Q: The target is a capsular polysaccharide biosynthesis glycosyl transferase from Clostridioides difficile, perhaps only one domain of it. The binder is a 92-residue minibinder. How does the starting design sit?
Target sequence: MKTVCYLADGSNPHTLKWCSFFKNKGYDIHVISLNGGHMEGIKIYNFGSNVEELKNENISKKTGYLGSIKQIKKLVNEIKPDILHAQYASSYGFIGSLLGYHPYIISVWGTDIYDFPNNGFIQKQIIKHNFRKADYIFSNSRDMAKEANKYTAKHVDVTFFGVDMDRFKPMEVEKEDAFVIGIIKSLEKNME
Starting binder: NNDELQIAVLADDDDEVNIYQGDGDDEDKPKATAPFPEGIDLFLVIINKESDDIYTVSIVFMDEDGNKTTVTKKNVPRDDVVDFIKDEFGKQ

A: It lies across two helical stretches of the target. On one, around residues 121 to 133, binder Ala8, Leu10 and Tyr20 pack on Gln125, while Asp12, Glu27 and Asp28 pair with Arg132, Lys124 and Lys128. On the other, around residues 59 to 73, binder Leu42, Leu44, Ile46, Val60 and Met62 form a greasy face against Ile59, Leu66 and Ile69, with Asp41 and Glu64 near Lys70. Poses and binding verdicts alike are computed, not measured.

Q: Take that design as the baseline. What about Y55F, on strand 5?

A: Tyr55 makes no steady contact with the target. The substitution is predicted to be harmless, and the baseline stays. Phe55 makes no steady contact either, so losing one hydroxyl here probably matters little.

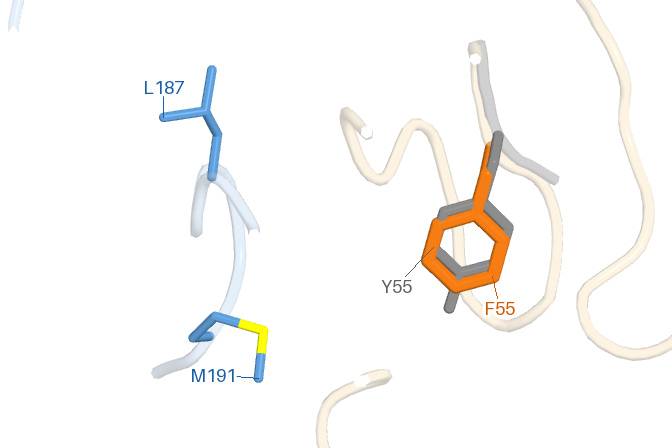
Close-up of Y55F near target Leu187 and Met191, with the old side chain in gray, the new one in orange and the target in blue. The close-ups each come from a single predicted structure, whose polar contacts are dashed; the discussion ignores those that don't recur across predictions.

Q: And N1R, in the loop that opens the chain?

A: Asn1 also lacks a steady partner. This variant is predicted to be harmful, so it is dropped. Arg1 finds no steady contact, yet the pose shifts; the contacts don't explain the loss.

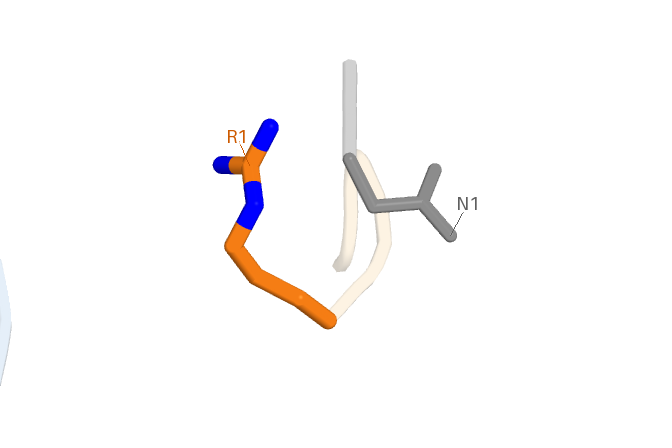
Close-up of N1R, with the old binder laid onto the new pose and no target residue near enough to be drawn.

Q: Next comes a pair, D63K/K68I, on strands 5 and 6.

A: Asp63 only grazes target Lys70, while Lys68 hydrogen-bonds to target Thr63. Together the substitutions are predicted to be harmless, and the baseline is kept. Lys63 still grazes Lys70, Ile68 merely brushes Thr63, and the pose shifts. The Thr63 hydrogen bond seems dispensable, at least in this pairing.

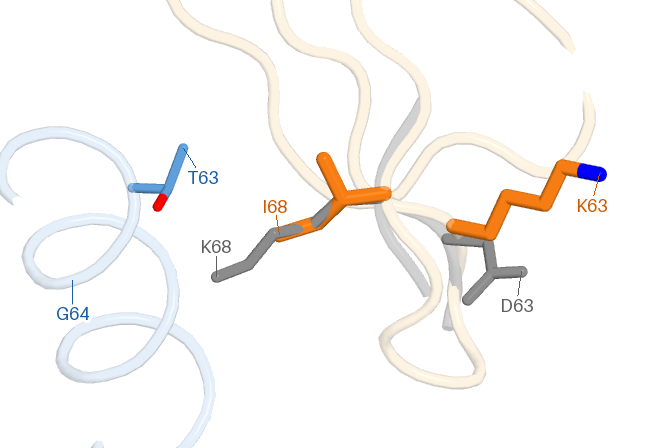
Close-up of D63K/K68I beside target Thr63 and Gly64.

Q: What does F43W/E64K do, on strand 4 and in the loop after strand 5?

A: Phe43 lightly touches target Leu66. Glu64 holds Lys70 twice, through a backbone hydrogen bond and a salt bridge. The pair is predicted to be harmful and goes no further. Trp43 packs against target Val180 and Ile181, but Lys64 keeps only the backbone bond, and Leu42 loses its packing on Lys70 as the pose shifts. Like charges at Lys64 and Lys70 may contribute, though the pair can't show which change costs more.

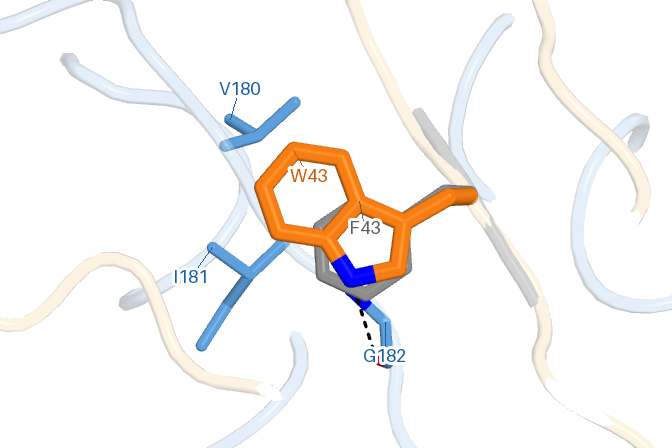
Close-up of F43W from the F43W/E64K variant, with target Val180, Ile181 and Gly182.

Q: Then E64N alone, which swaps the acid for a neutral side chain?

A: The starting contacts are the same two links to Lys70. This one is predicted to be harmless, leaving the baseline as it was. Asn64 retains the backbone hydrogen bond without the salt bridge, and the pose shifts. That charge pair probably adds little.

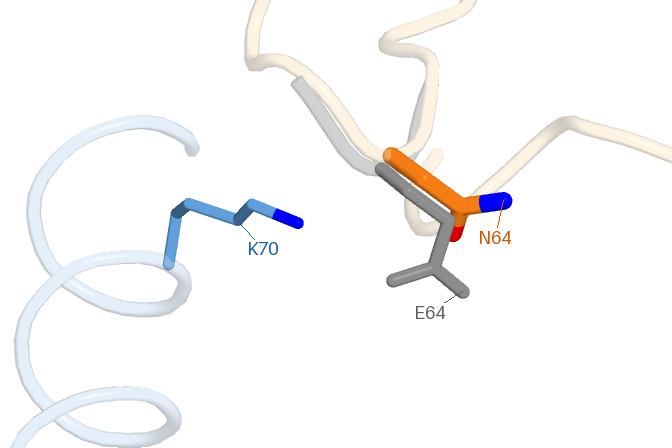
Close-up of E64N at target Lys70.

Q: How does K68W fare on strand 6?

A: Lys68 starts with its hydrogen bond to target Thr63. The substitution is predicted to be harmful, and Lys68 stays. Trp68 packs on Thr63, and the shifted pose even gains contacts: Leu10 on Ile181, Ala11 on Phe179, and a backbone hydrogen bond from Val9 to Gly182. Trp may simply be too bulky for this spot.

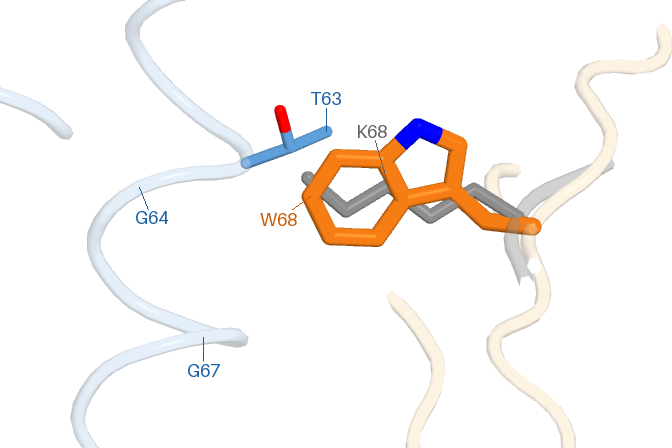
Close-up of K68W with target Thr63, Gly64 and Gly67.

Q: Consider L10K/F43Y, on strands 1 and 4.

A: Leu10 packs on target Gln125 and His129; Phe43 grazes Leu66. As a pair they are predicted to be harmful, so neither is adopted. Lys10 hydrogen-bonds to Gln125 and Tyr43 packs on Ile183, but the pose shifts. Asp12 loses its hydrogen bond to His129, and Tyr20 loses both its packing on Gln125 and its hydrogen bond to Arg132. A positive charge beside a target helix rich in lysine is a plausible problem, but Tyr43 may share the blame.

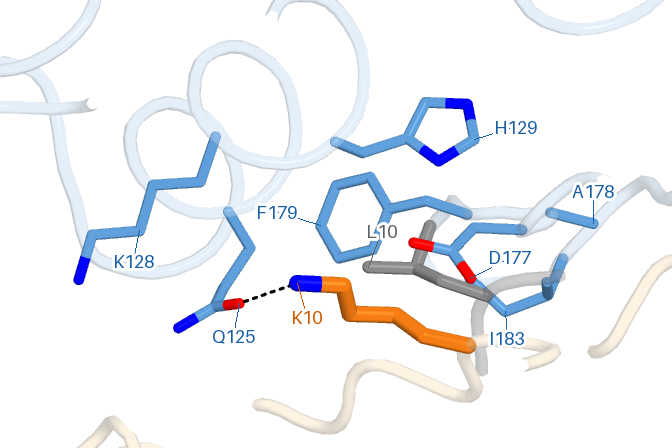
Close-up of L10K from the L10K/F43Y variant, with target Gln125, Lys128, His129, Asp177, Ala178, Phe179 and Ile183.

Q: What of E64Q, another neutral choice at that loop position?

A: Glu64 again begins with the backbone bond and salt bridge to Lys70. The change is predicted to be harmless; the baseline doesn't move. Gln64 keeps the backbone bond alone, as Asn64 does, which fits the idea that the charge is not essential.

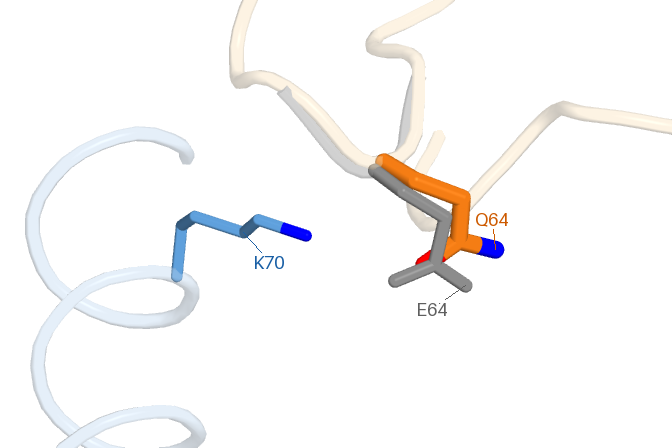
Close-up of E64Q at target Lys70.

Q: And its neighbor, D65M?

A: Asp65 just grazes target Lys70. Replacing it is predicted to be harmless, with no change of baseline. Met65 has no steady contact, and in the shifted pose Tyr20 loses its hydrogen bond to Arg132. Asp65 probably has little to lose, being so lightly engaged.

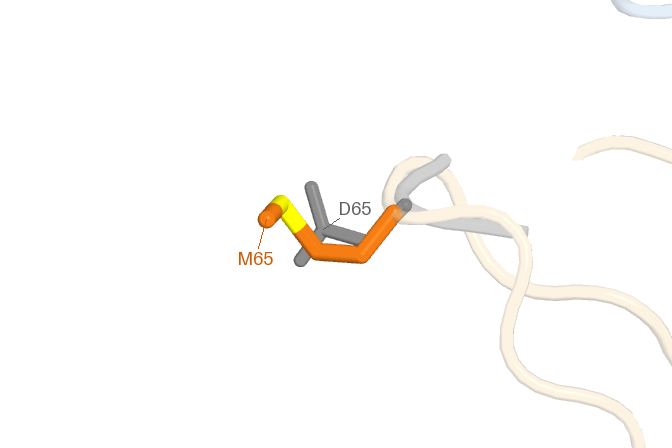
Close-up of D65M, where no target residue is near enough to be drawn.

Q: Now L44A, in the middle of strand 4's greasy face?

A: Leu44 packs on target Lys62 and Leu66. The substitution is predicted to be helpful, and Ala44 joins the baseline. It packs on Leu66 only, in a shifted pose. With less contact but a better ranking, relief of crowding is one possible reason.

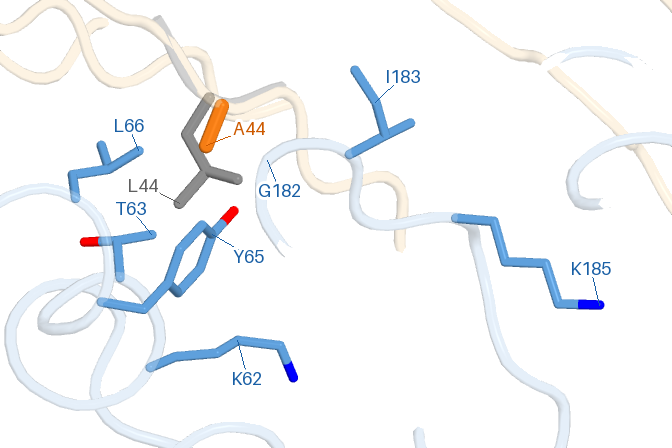
Close-up of L44A with target Lys62, Thr63, Tyr65, Leu66, Gly182, Ile183 and Lys185.

Q: With Ala44 in place, what about I7V/Q21S, on strands 1 and 2?

A: Ile7 grazes target Ile122, and Gln21 grazes Phe121. The pair is predicted to be helpful, so Val7 and Ser21 are both carried forward. Each new residue grazes the same partner as before. The contacts don't explain the gain, nor does the pair say which change earns it.

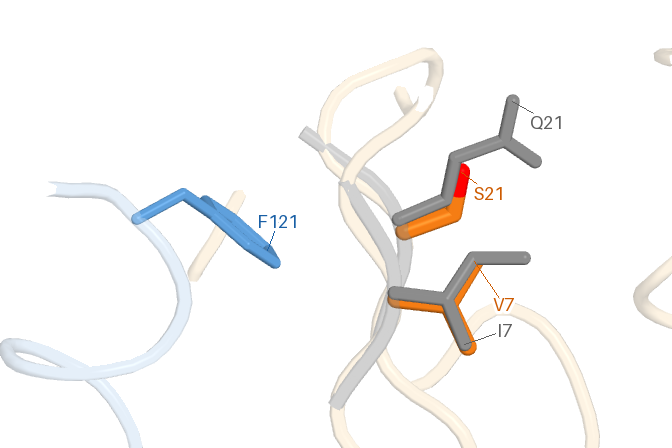
Close-up of I7V/Q21S with target Phe121.

Q: Does S21M suit that new baseline?

A: Ser21 lightly touches target Phe121. Met here is predicted to be very harmful, and Ser21 remains. Met21 still only grazes Phe121, but the pose shifts. Tyr20 loses its hydrogen bond to Arg132, and Lys68 loses one to the backbone of Ser60, while Ala44 gains packing on Leu66. The larger side chain may crowd this edge.

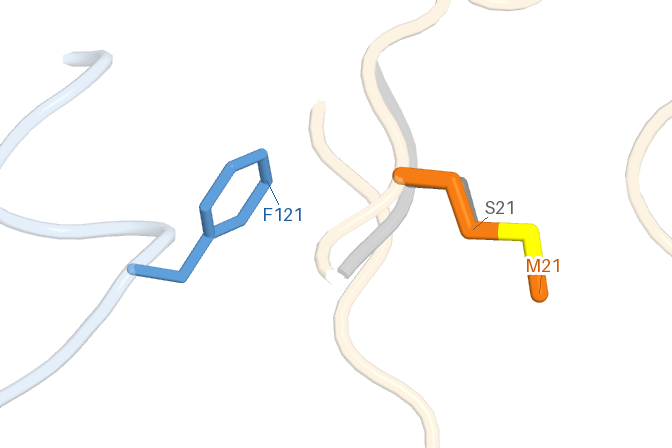
Close-up of S21M at target Phe121, with the old binder laid onto the new pose.

Q: And S21Q, which restores the original residue while keeping Val7?

A: The starting point is again Ser21's light touch on Phe121. This variant is predicted to be harmful, so the baseline holds. Gln21 grazes Phe121 too. The shifted pose gains a hydrogen bond from Gln6 to the backbone of Phe121 and packing of Leu10 on Ile181, but loses the Tyr20 bond to Arg132. Ser21 therefore seems to matter to the earlier gain; Val7's share stays unknown.

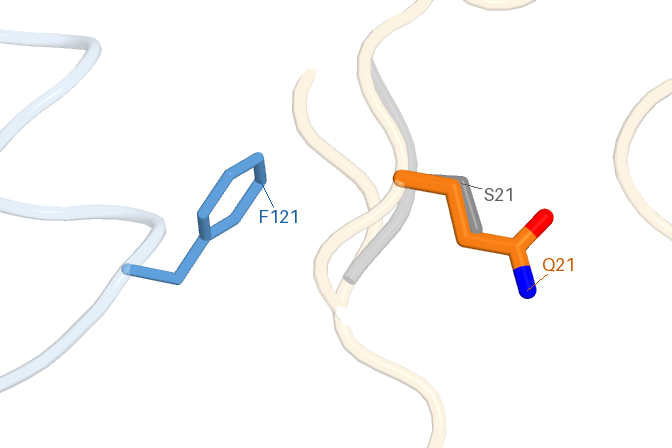
Close-up of S21Q at target Phe121, with the old binder laid onto the new pose.

Q: What about A8T/G66D, on strands 1 and 6?

A: Ala8 packs on target Gln125, and Gly66 grazes Lys70. The two together are predicted to be very harmful, and both are set aside. Thr8 only grazes Ile122 and Ile183. Asp66 forms salt bridges with Lys70 and Lys74, but the pose shifts and Lys68 loses its bond to the Ser60 backbone. New charge pairs evidently don't make up for the rest, and the pair hides which change does the damage.

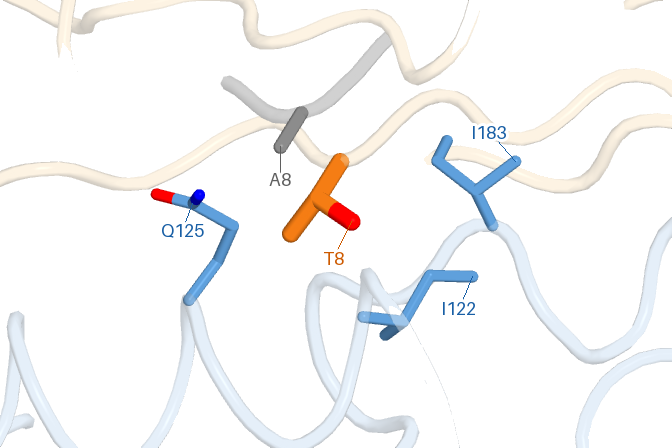
Close-up of A8T from the A8T/G66D variant, with target Ile122, Gln125 and Ile183.

Q: Then A8Q by itself?

A: Ala8 starts out packed on Gln125. The substitution is predicted to be harmful, so Ala8 stays. Gln8 packs on Ile122 instead. Lys68 loses its hydrogen bonds to Ser60 and Thr63, although Ile46 and Asn48 gain contacts with Glu57. A larger, polar side chain probably suits this spot less well than Ala.

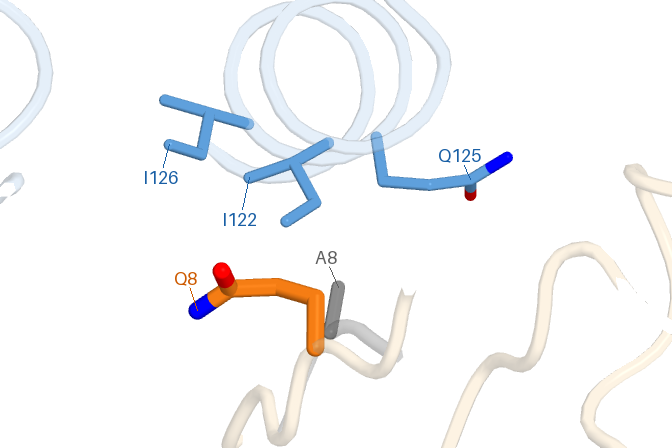
Close-up of A8Q with target Ile122, Gln125 and Ile126.

Q: How about L42E/A44L, both on strand 4?

A: Leu42 packs on target Leu66, Ile69 and Lys70, while Ala44 grazes Thr63, Tyr65 and Leu66. The pair is predicted to be harmful and is not kept. Glu42 packs on Ile69 and gains a salt bridge with Lys73, but Asp41 loses its own to that lysine. Leu44 packs on Leu66. Putting a charge on a greasy face is a likely cost, though the return of Leu44 may also count.

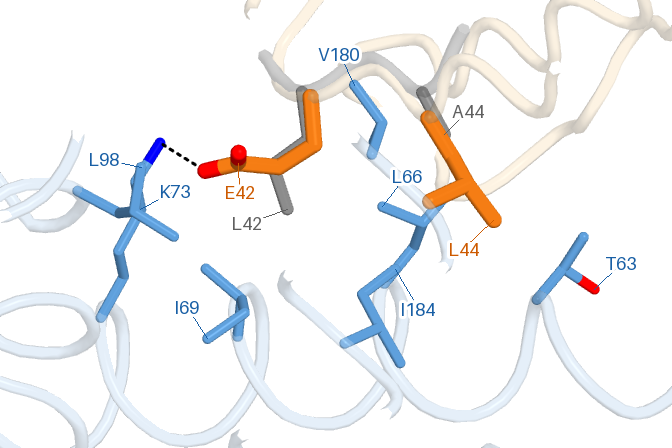
Close-up of L42E/A44L with target Thr63, Leu66, Ile69, Lys73, Leu98, Val180 and Ile184.

Q: And F43L, a change at position 43 alone?

A: Phe43 grazes target Leu66. Leu is predicted to be harmful, and Phe43 stays. Leu43 brushes Leu66, Ile181, Gly182 and Ile183 in a shifted pose, and Lys68 loses its bond to the Ser60 backbone. More light contacts don't help, and nothing in them clearly says why.

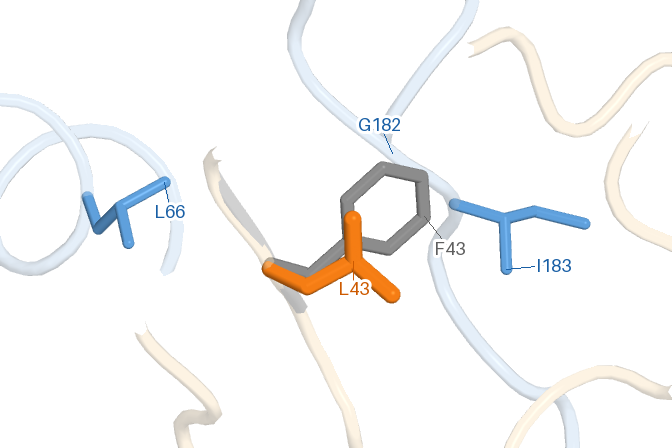
Close-up of F43L with target Leu66, Gly182 and Ile183, with the old binder laid onto the new pose.

Q: Which design comes out best?

A: The baseline carrying L44A and I7V/Q21S. It is predicted to be far better than the starting design, with a confidently modelled interface.
Best design: NNDELQVAVLADDDDEVNIYSGDGDDEDKPKATAPFPEGIDLFAVIINKESDDIYTVSIVFMDEDGNKTTVTKKNVPRDDVVDFIKDEFGKQ

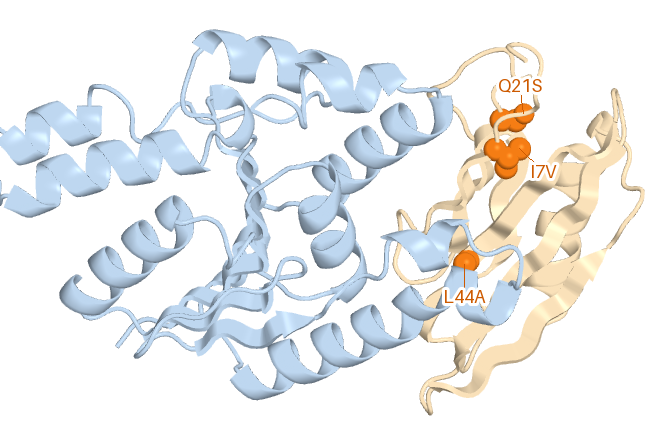
The whole final complex, with the target in pale blue, the binder in pale orange, and the side chains that differ from the start as orange spheres.

Q: So what does this target want from a binder?

A: The predictions favor a greasy center with acids around it. Leu42, Ile46, Val60 and Met62 cover the target's 59 to 70 stretch, and Leu10 and Tyr20 cover Gln125 and its neighbors. Asp12, Glu27, Asp28 and Asp41 answer the target's lysines and Arg132.

Small residues are favored at 8, 21 and 44: Ala, Ser and Ala. Bulkier choices rank lower at 8 and 21, and Leu44 ranks below Ala44. Phe43 is best left alone, since Leu is predicted to be harmful there, as are the pairs containing Trp or Tyr. Position 64 tolerates Asn or Gln, because its backbone holds Lys70; Lys there is suspect, but tested only alongside F43W. At 68, avoid Trp; Ile is tolerated alongside D63K.

Above all, don't trade fit for contacts: several variants gain packing or salt bridges and still rank lower.